# Minibinder against a bacterial hemerythrin-like domain: interface notes

The target was a hemerythrin-like domain-containing protein from Bacteria; the sequence below may be one domain of it. Proteins of this family are typically helical bundles.

Target sequence: MAVRDPIALLMKEHEDALLKLQQLKKAAAELKKKGYSERAFKSLLKAVEYVDQEVRHHNRHEEDALFPIVERYVDGPTTVLRDDHARMAKIYRKLNYSIKALRDNTDDRIARLELCDSAEEIVQLMVNHIHKENHILFPMIQRFCTKEELREVARKLL

The site was formed mostly by helical residues, with the target's Val74 in a loop beside them. One part ran from Asp75 to Leu81, and the other from His131 to Phe144. Much of the surface was nonpolar: Val74, Pro77, Val80, Leu81, Ile136, Leu137, Pro139, Met140 and Phe144. Polar and charged character came from Asp75, His131, Lys132, His135 and Arg143.

All structures and binding outcomes here were computed from predicted complexes; none has been measured in the laboratory.

The binder was a 66-residue minibinder.

Starting sequence: SKLFDNLLVLLMTTPAGEIDVDKLVADIKEVGKSSPEAKEWLVDAAEYALSTNEENLESFKEKIKQ

Structure prediction before any mutation:
């Protein structure tokens, strides 16, 4: 089944990501304030797994399918957004390193605090990024891109 | 246009409290001389970008009408 509205699809993926980022923020706050708990750590891991699998795939789709179309019309905005994606990947690697350290020793206070700091950092970055796309980039695309260009994007999102 | 592109980058990268509202209004109106449609879109984007600073948002809404 072909994607009929590629912007609506991407915005739905943003809604799902925002829910997981709320979960990540809550779990990180608990770990920071109350110390290690298996429940909070497992909740954090589920949210980070979502980011690794779904948000990385979402970002690649934007860079491969959407941004090249936008770059036919404007210079600069997609550079900002590509930089956001690169920063996400860097923070994600820090998250994974801290996760491995804390899994190996749940009493490792440095790993726990670094994990919490990286989680707060990626939540802030992703929320701000999603809002820039929802409120600036996507409306611009819907206004300026042709229906054929949007169909091209939809085909590449499959 | 170069001005349109630069305004998009500004709205994506500048915190709401650091946006120079007078200059933003002037620049959006300049875009509007060539494209009323682009101006209307930039007004919506600017209101979003200013949404976390009530003082700057209200100043923008007042001044863009002038």
């Amino acid at each position: 089944m072909a994607v009929r509205d590629p912007i609506a699809l991407l915005m739905k993926e943003h809604e799902d990501a925002l829910l997981k980022l709320q979960q990540l923020k809550k779990a990180a706050a608990e770990l920071k304030k109350k110390g290690y708990s298996e429940r909070a750590f497992k909740s954090l891991l589920k949210a980070v797994e979502y980011v690794d699998q779904e948000v990385r795939h979402h970002n690649r789709h934007e860079e491969d399918a959407l941004f090249p179309i936008v770059e036919r019309y404007v210079d600069g905005p997609t550079t900002v957004l590509r930089d956001d994606h690169a920063r996400m990947a860097k923070i994600y690697r820090k998250l994974n390193y801290s996760i491995k350290a804390l899994r190996d020793n749940t009493d490792d206070r440095i790993a726990r605090l670094e994990l919490c700091d990286s989680a707060e950092e990626i939540v802030q970055l992703m929320v701000n990024h999603i809002h820039k796309e929802n409120h600036i980039l996507f409306p611009m695309i819907q206004r300026f891109c042709t229906k054929e260009e949007l169909r091209e994007v939809a085909r590449k999102l499959l | 246009s170069k001005l349109f592109d630069n305004l998009l980058v500004l709205l994506m990268t500048t915190p709401a409290g650091e946006i120079d509202v007078d200059k933003l209004v002037a620049d959006i109106k300049e875009v509007g001389k060539s494209s009323p449609e682009a101006k209307e879109w930039l007004v919506d984007a600017a209101e979003y970008a200013l949404s976390t600073n009530e003082e700057n948002l209200e100043s923008f809404k007042e001044k863009i009408k002038q």

Two binder helices made the contacts. On helix 1, Phe4, Asp5, Leu8, Val9, Met12 and Thr13 faced the target's Val74–Val80 stretch, with Phe4 also touching Phe144 and Met12 reaching Lys132 and Ile136. On helix 3, Glu37 and Trp41 lay against Arg143, Trp41 also covered Ile136, Pro139 and Met140, and Tyr48 met His131 and His135. This design served as the current lead at the outset.

## D5E, L8K and E37R

This mutant carried three replacements: D5E and L8K on helix 1, and E37R on helix 3. It was predicted to be strongly deleterious, so the current lead stayed unchanged. In the lead, Asp5 packed against the target's Val74 and Asp75 and hydrogen-bonded to the backbone of Asp75, Leu8 covered Pro77, and Glu37 lay on Arg143. None of the three new side chains could be placed with confidence. Arg37 would bring positive charge near the target's Arg143, which may have contributed, but the replacements were not separated.

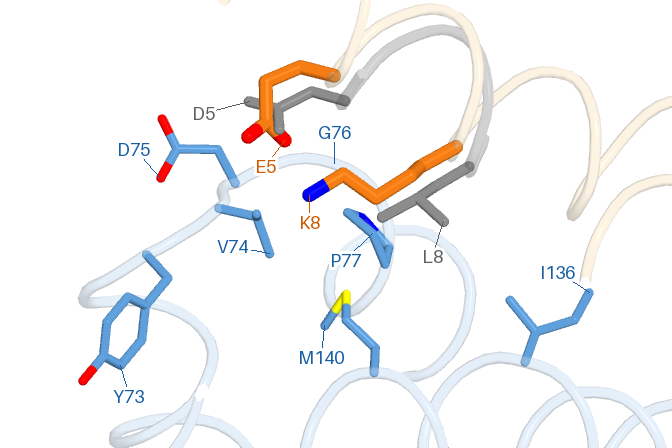
Close-up of D5E and L8K near target residues Val74, Asp75, Gly76, Pro77 and Met140, with the old side chains gray, the new ones orange and the target blue. These views use one predicted model apiece and draw its polar contacts as dashes; the text counts only contacts that most of the models share.

## D5N, L8M and D44E

Here D5N and L8M changed helix 1, while D44E changed helix 3. The mutant came out clearly ahead in the prediction and became the current lead with all three replacements. Asn5 still touched the target's Val74, and its side chain hydrogen-bonded to the backbone of both Asp75 and Gly76. Met8 kept Pro77 and added Val74 and Met140. Glu44 made only a slight contact with Arg143, where Asp44 had no steady one. Phe4 also gained Met140, and Trp41 gained Phe144. Asn5 removed a negative charge beside the target's Asp75, a plausible help, though the gain belongs to the set.

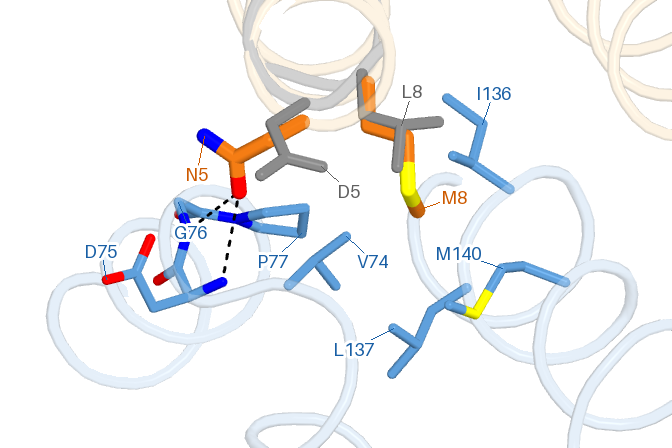
Close-up of D5N and L8M with target residues Val74, Asp75, Gly76, Pro77 and Met140.

## M8A, E40S and Y48I

The next mutant combined M8A on helix 1 with E40S and Y48I on helix 3. It was expected to be a much weaker binder, and none of the three was kept. Met8 had covered the target's Val74, Pro77 and Met140; Ala8 only grazed Pro77 and Ile136. Ser40 touched Arg143 as lightly as Glu40 had. Ile48 held on to His135 but lost Ile136. Elsewhere, Phe4 gained Phe144 while Glu37 lost its salt bridge with Arg143. The short alanine side chain probably left nonpolar surface uncovered, but the contacts cannot divide the loss among the three.

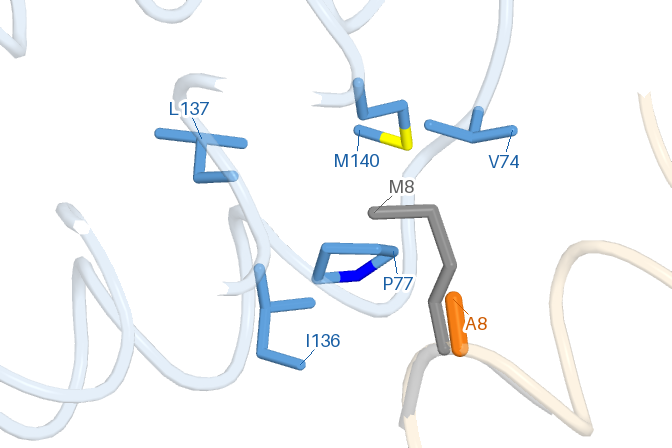
Close-up of M8A beside target residues Val74, Pro77, Ile136 and Met140.

## E37A

A single replacement, E37A on helix 3, was predicted to be neutral, and the lead kept Glu37. The glutamate had packed on the target's Arg143 and Phe144 and formed a salt bridge with Arg143. Ala37 lost all of that, keeping only the hydrogen bond from its own backbone to Arg143. The salt bridge apparently contributed little here, perhaps because pairing charges also means stripping water from them.

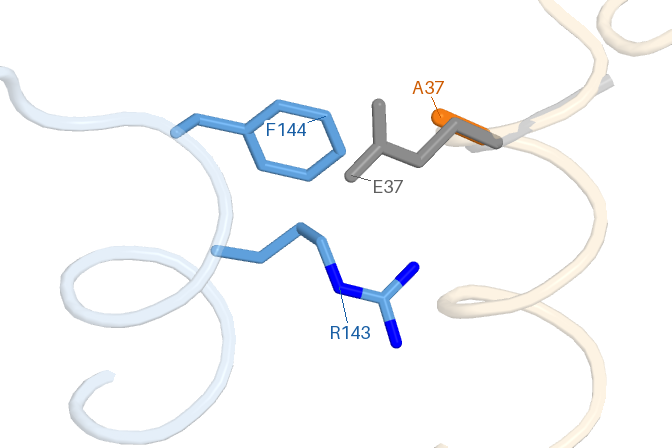
Close-up of E37A with target residues Arg143 and Phe144.

## F4R, L11V and A38M

This mutant joined F4R and L11V on helix 1 to A38M on helix 3. It came out behind in the prediction, and the lead was retained. Phe4 had packed on the target's Val74 and Met140, whereas Arg4 only skimmed Tyr73 and Val74. The other two positions gained contact: Val11 packed on Ile136 and Met38 on Phe144. Trp41 picked up Arg143, as Glu37 let go of it. A charged side chain suits the nonpolar surface around Val74 and Met140 poorly, which is a likely but unisolated reason for the loss.

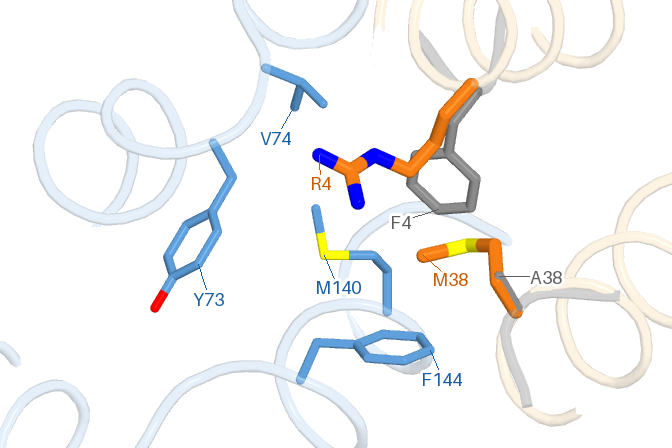
Close-up of F4R and A38M around target residues Val74, Met140 and Phe144.

## L11F

With L11F as the only replacement, on helix 1, the mutant was predicted to be beneficial. Phe11 was carried forward in a new current lead. Leu11 had made slight contact with the target's Ile136; Phe11 packed against it fully. The larger aromatic side chain probably covered more of this nonpolar residue.

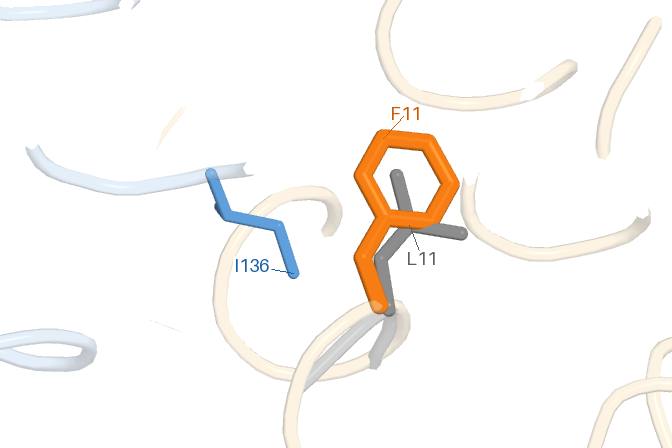
Close-up of L11F against target residue Ile136.

## M12L

The replacement M12L, also on helix 1, was tested alone and was predicted to destabilize the complex severely. The lead kept Met12, which had packed on the target's Pro77, Val80, Leu81, Lys132 and Ile136. Leu12 lost Val80 and Leu81, although its backbone gained a hydrogen bond to Lys132. The disturbance spread: Phe4 lost Met140, and Asn5 lost both hydrogen bonds to the backbone of Asp75 and Gly76. Leucine's shorter side chain may be unable to cover the same group of residues.

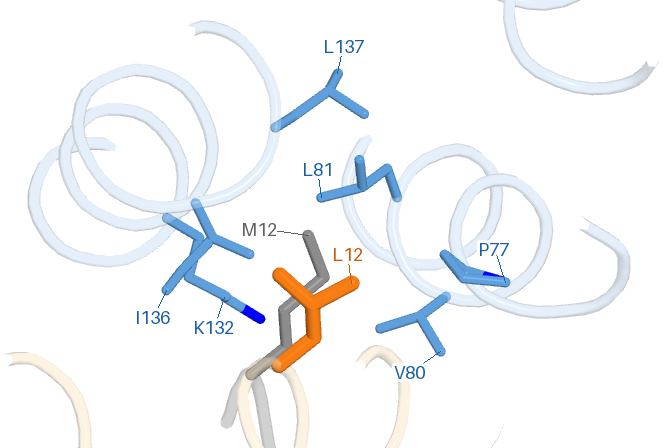
Close-up of M12L with target residues Pro77, Val80, Leu81, Lys132 and Ile136.

## F4L, F11Y and E44W

F4L and F11Y on helix 1 were combined with E44W on helix 3. The mutant was expected to be a weaker binder, so the lead did not change. Phe4 had reached the target's Val74, Met140 and Phe144, but Leu4 kept only Val74. Tyr11 still packed on Ile136. Trp44 exchanged Glu44's salt bridge with Arg143 for packing on His135 and Pro139. Ala38 gained Phe144 while Glu37 lost it. The smaller, non-aromatic Leu4 may account for part of the deficit, though the other two replacements could have contributed.

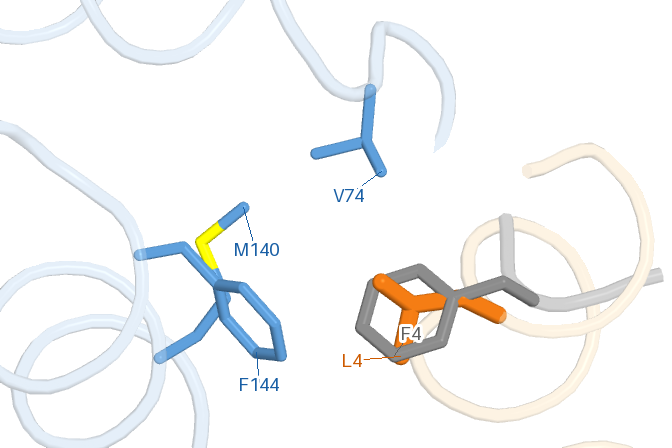
Close-up of F4L with target residues Val74, Met140 and Phe144.

## W41Y

On helix 3, W41Y alone was predicted to stabilize the complex, and Tyr41 entered the current lead. Trp41 had packed on the target's Ile136, Met140, Arg143 and Phe144. Tyr41 kept the last three, added Pro139, and replaced the packing on Ile136 with a side-chain hydrogen bond to that residue's backbone. Tyr48 also gained His131. Tyrosine likely fits because it combines an aromatic ring with a polar hydroxyl.

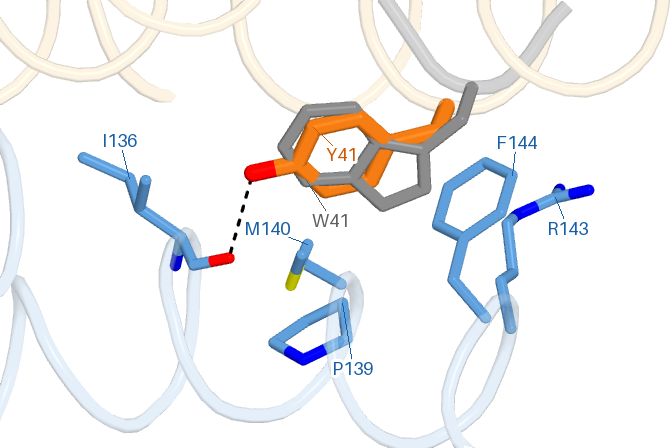
Close-up of W41Y with target residues Ile136, Pro139, Met140, Arg143 and Phe144.

## A38M

When A38M was tested by itself, the prediction showed essentially no change, and Ala38 stayed. Alanine had only brushed the target's Phe144, while Met38 packed on it properly. The added nonpolar contact brought no visible return, and the contacts do not show why.

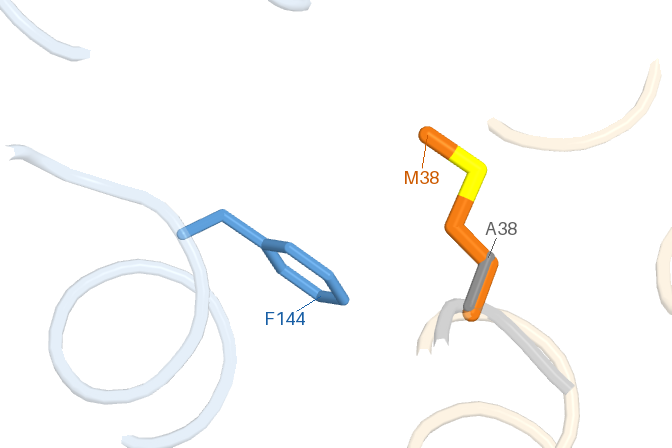
Close-up of A38M beside target residue Phe144.

## F11L

F11L returned position 11 to leucine in the newer lead, which now had Tyr41. The two came out level in the prediction, and Phe11 was retained. Leu11 again touched the target's Ile136 only lightly, and Phe4 lost Phe144. The earlier advantage of phenylalanine therefore did not reappear in reverse; it may be small or depend on the surrounding side chains.

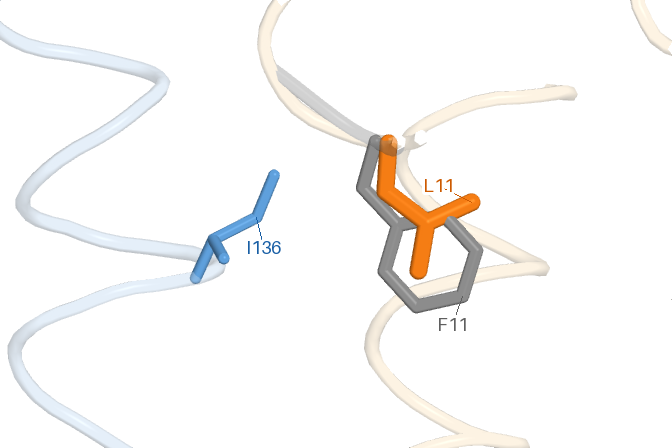
Close-up of F11L against target residue Ile136.

## A45G

A45G on helix 3 was predicted to be neutral and was not carried forward. Ala45 had made slight contact with the target's His135, and Gly45 made an equally slight one with Ile136. Met8 gained packing on Ile136. With so little side chain involved before or after, a small effect is unsurprising.

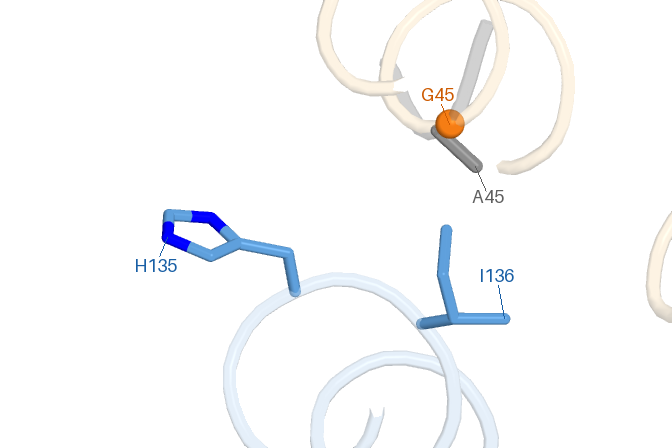
Close-up of A45G near target residues His135 and Ile136.

## M12V

M12V placed a branched, shorter side chain at position 12 and was predicted to be deleterious, so Met12 remained. Val12 kept the target's Val80, Lys132 and Ile136 but lost Pro77 and Leu81. Met8 gained Ile136, while Phe4 lost Phe144. Reduced reach again offers a reasonable explanation. Size alone is not the whole story, however, since the larger Leu12 had fared worse against its own lead.

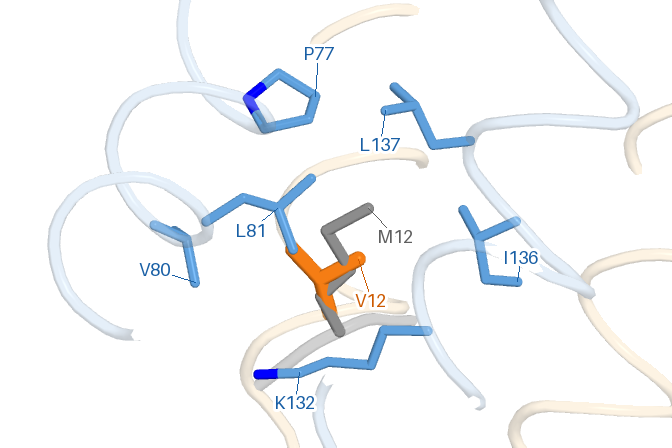
Close-up of M12V with target residues Pro77, Val80, Leu81, Lys132 and Ile136.

## E44F

The helix 3 replacement E44F performed about as well as the current lead in the prediction, and Glu44 was kept. The glutamate's salt bridge with the target's Arg143 gave way to Phe44 packing on Pro139 and Arg143. Glu40 lost its own salt bridge with Arg143, and Phe4 lost Phe144. New aromatic packing may have offset the lost charge pairing.

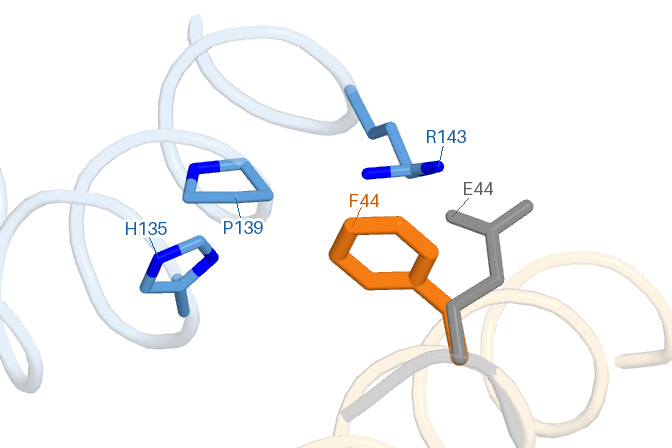
Close-up of E44F with target residues Pro139 and Arg143.

## A38V

A38V was likewise predicted to be neutral, leaving Ala38 in place. Val38 packed on the target's Phe144, which alanine had barely reached, and Glu40 gained packing on Arg143. Phe4, however, lost Phe144. One contact with that phenylalanine may simply have stood in for another.

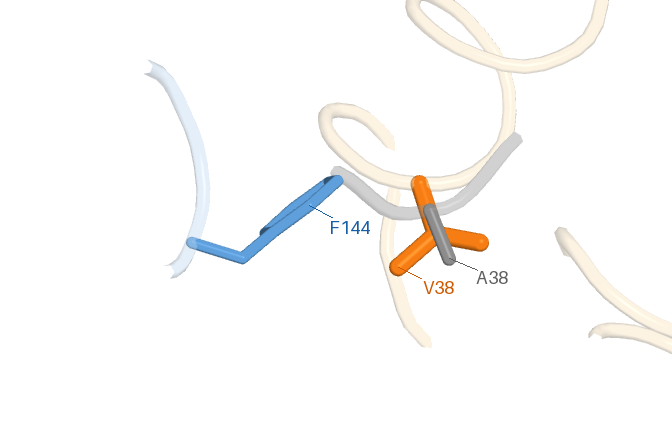
Close-up of A38V beside target residue Phe144.

## E37M

E37M exchanged a charged side chain for a nonpolar one on helix 3. No meaningful difference was predicted, and Glu37 stayed. Both side chains packed on the target's Phe144. Ala38 gained that residue too, and Glu40 gained packing on Arg143. The shared contact with Phe144 may explain why the exchange mattered so little.

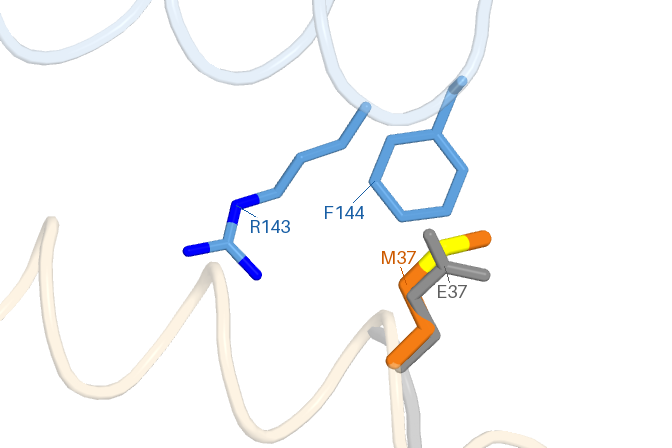
Close-up of E37M with target residues Arg143 and Phe144.

## The best design

The best design was the lead established by W41Y. It differed from the start by D5N, L8M, L11F, W41Y and D44E, and was expected to be a far stronger binder than the starting design.

Final sequence: SKLFNNLMVLFMTTPAGEIDVDKLVADIKEVGKSSPEAKEYLVEAAEYALSTNEENLESFKEKIKQ

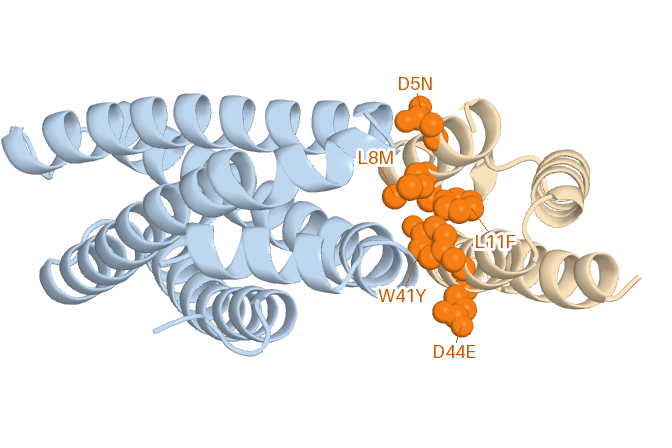
The whole complex, with the target pale blue, the binder pale orange and the side chains that differ from the start shown as orange spheres.

## What this target wants from a binder

The predictions favor a nonpolar helix 1 lying along the target's Val74–Leu81 stretch and reaching Ile136 and Met140. Position 12 gave the clearest lesson: methionine was preferred, and both leucine and valine lost ground when tested alone. Phenylalanine was favored at position 4 and methionine at position 8. Arginine or leucine at 4, and lysine or alanine at 8, appeared only in losing combinations, so avoiding them is sensible but less certain advice. Asparagine at position 5 is a good candidate for hydrogen bonding to the backbone of Asp75 and Gly76, although its benefit was never isolated. Phenylalanine at 11 helped once, yet leucine later matched it.

On helix 3, position 41 favored tyrosine over tryptophan, joining aromatic packing to a hydrogen bond with the backbone of Ile136. Tyrosine at 48 is worth keeping for its contacts with His131, His135 and Ile136, with the caution that isoleucine was tried only alongside other replacements.

Positions 37, 38, 44 and 45 tolerated the single replacements tested, so extra contact with Phe144 or Arg143 there should not be assumed to improve binding. Near Arg143, the predictions gave no support for adding positive charge, though arginine at 37 was tested only in a group. Overall, they favor preserving the nonpolar core of the interface and the well-placed polar groups of Asn5 and Tyr41 over collecting contacts at its more tolerant positions.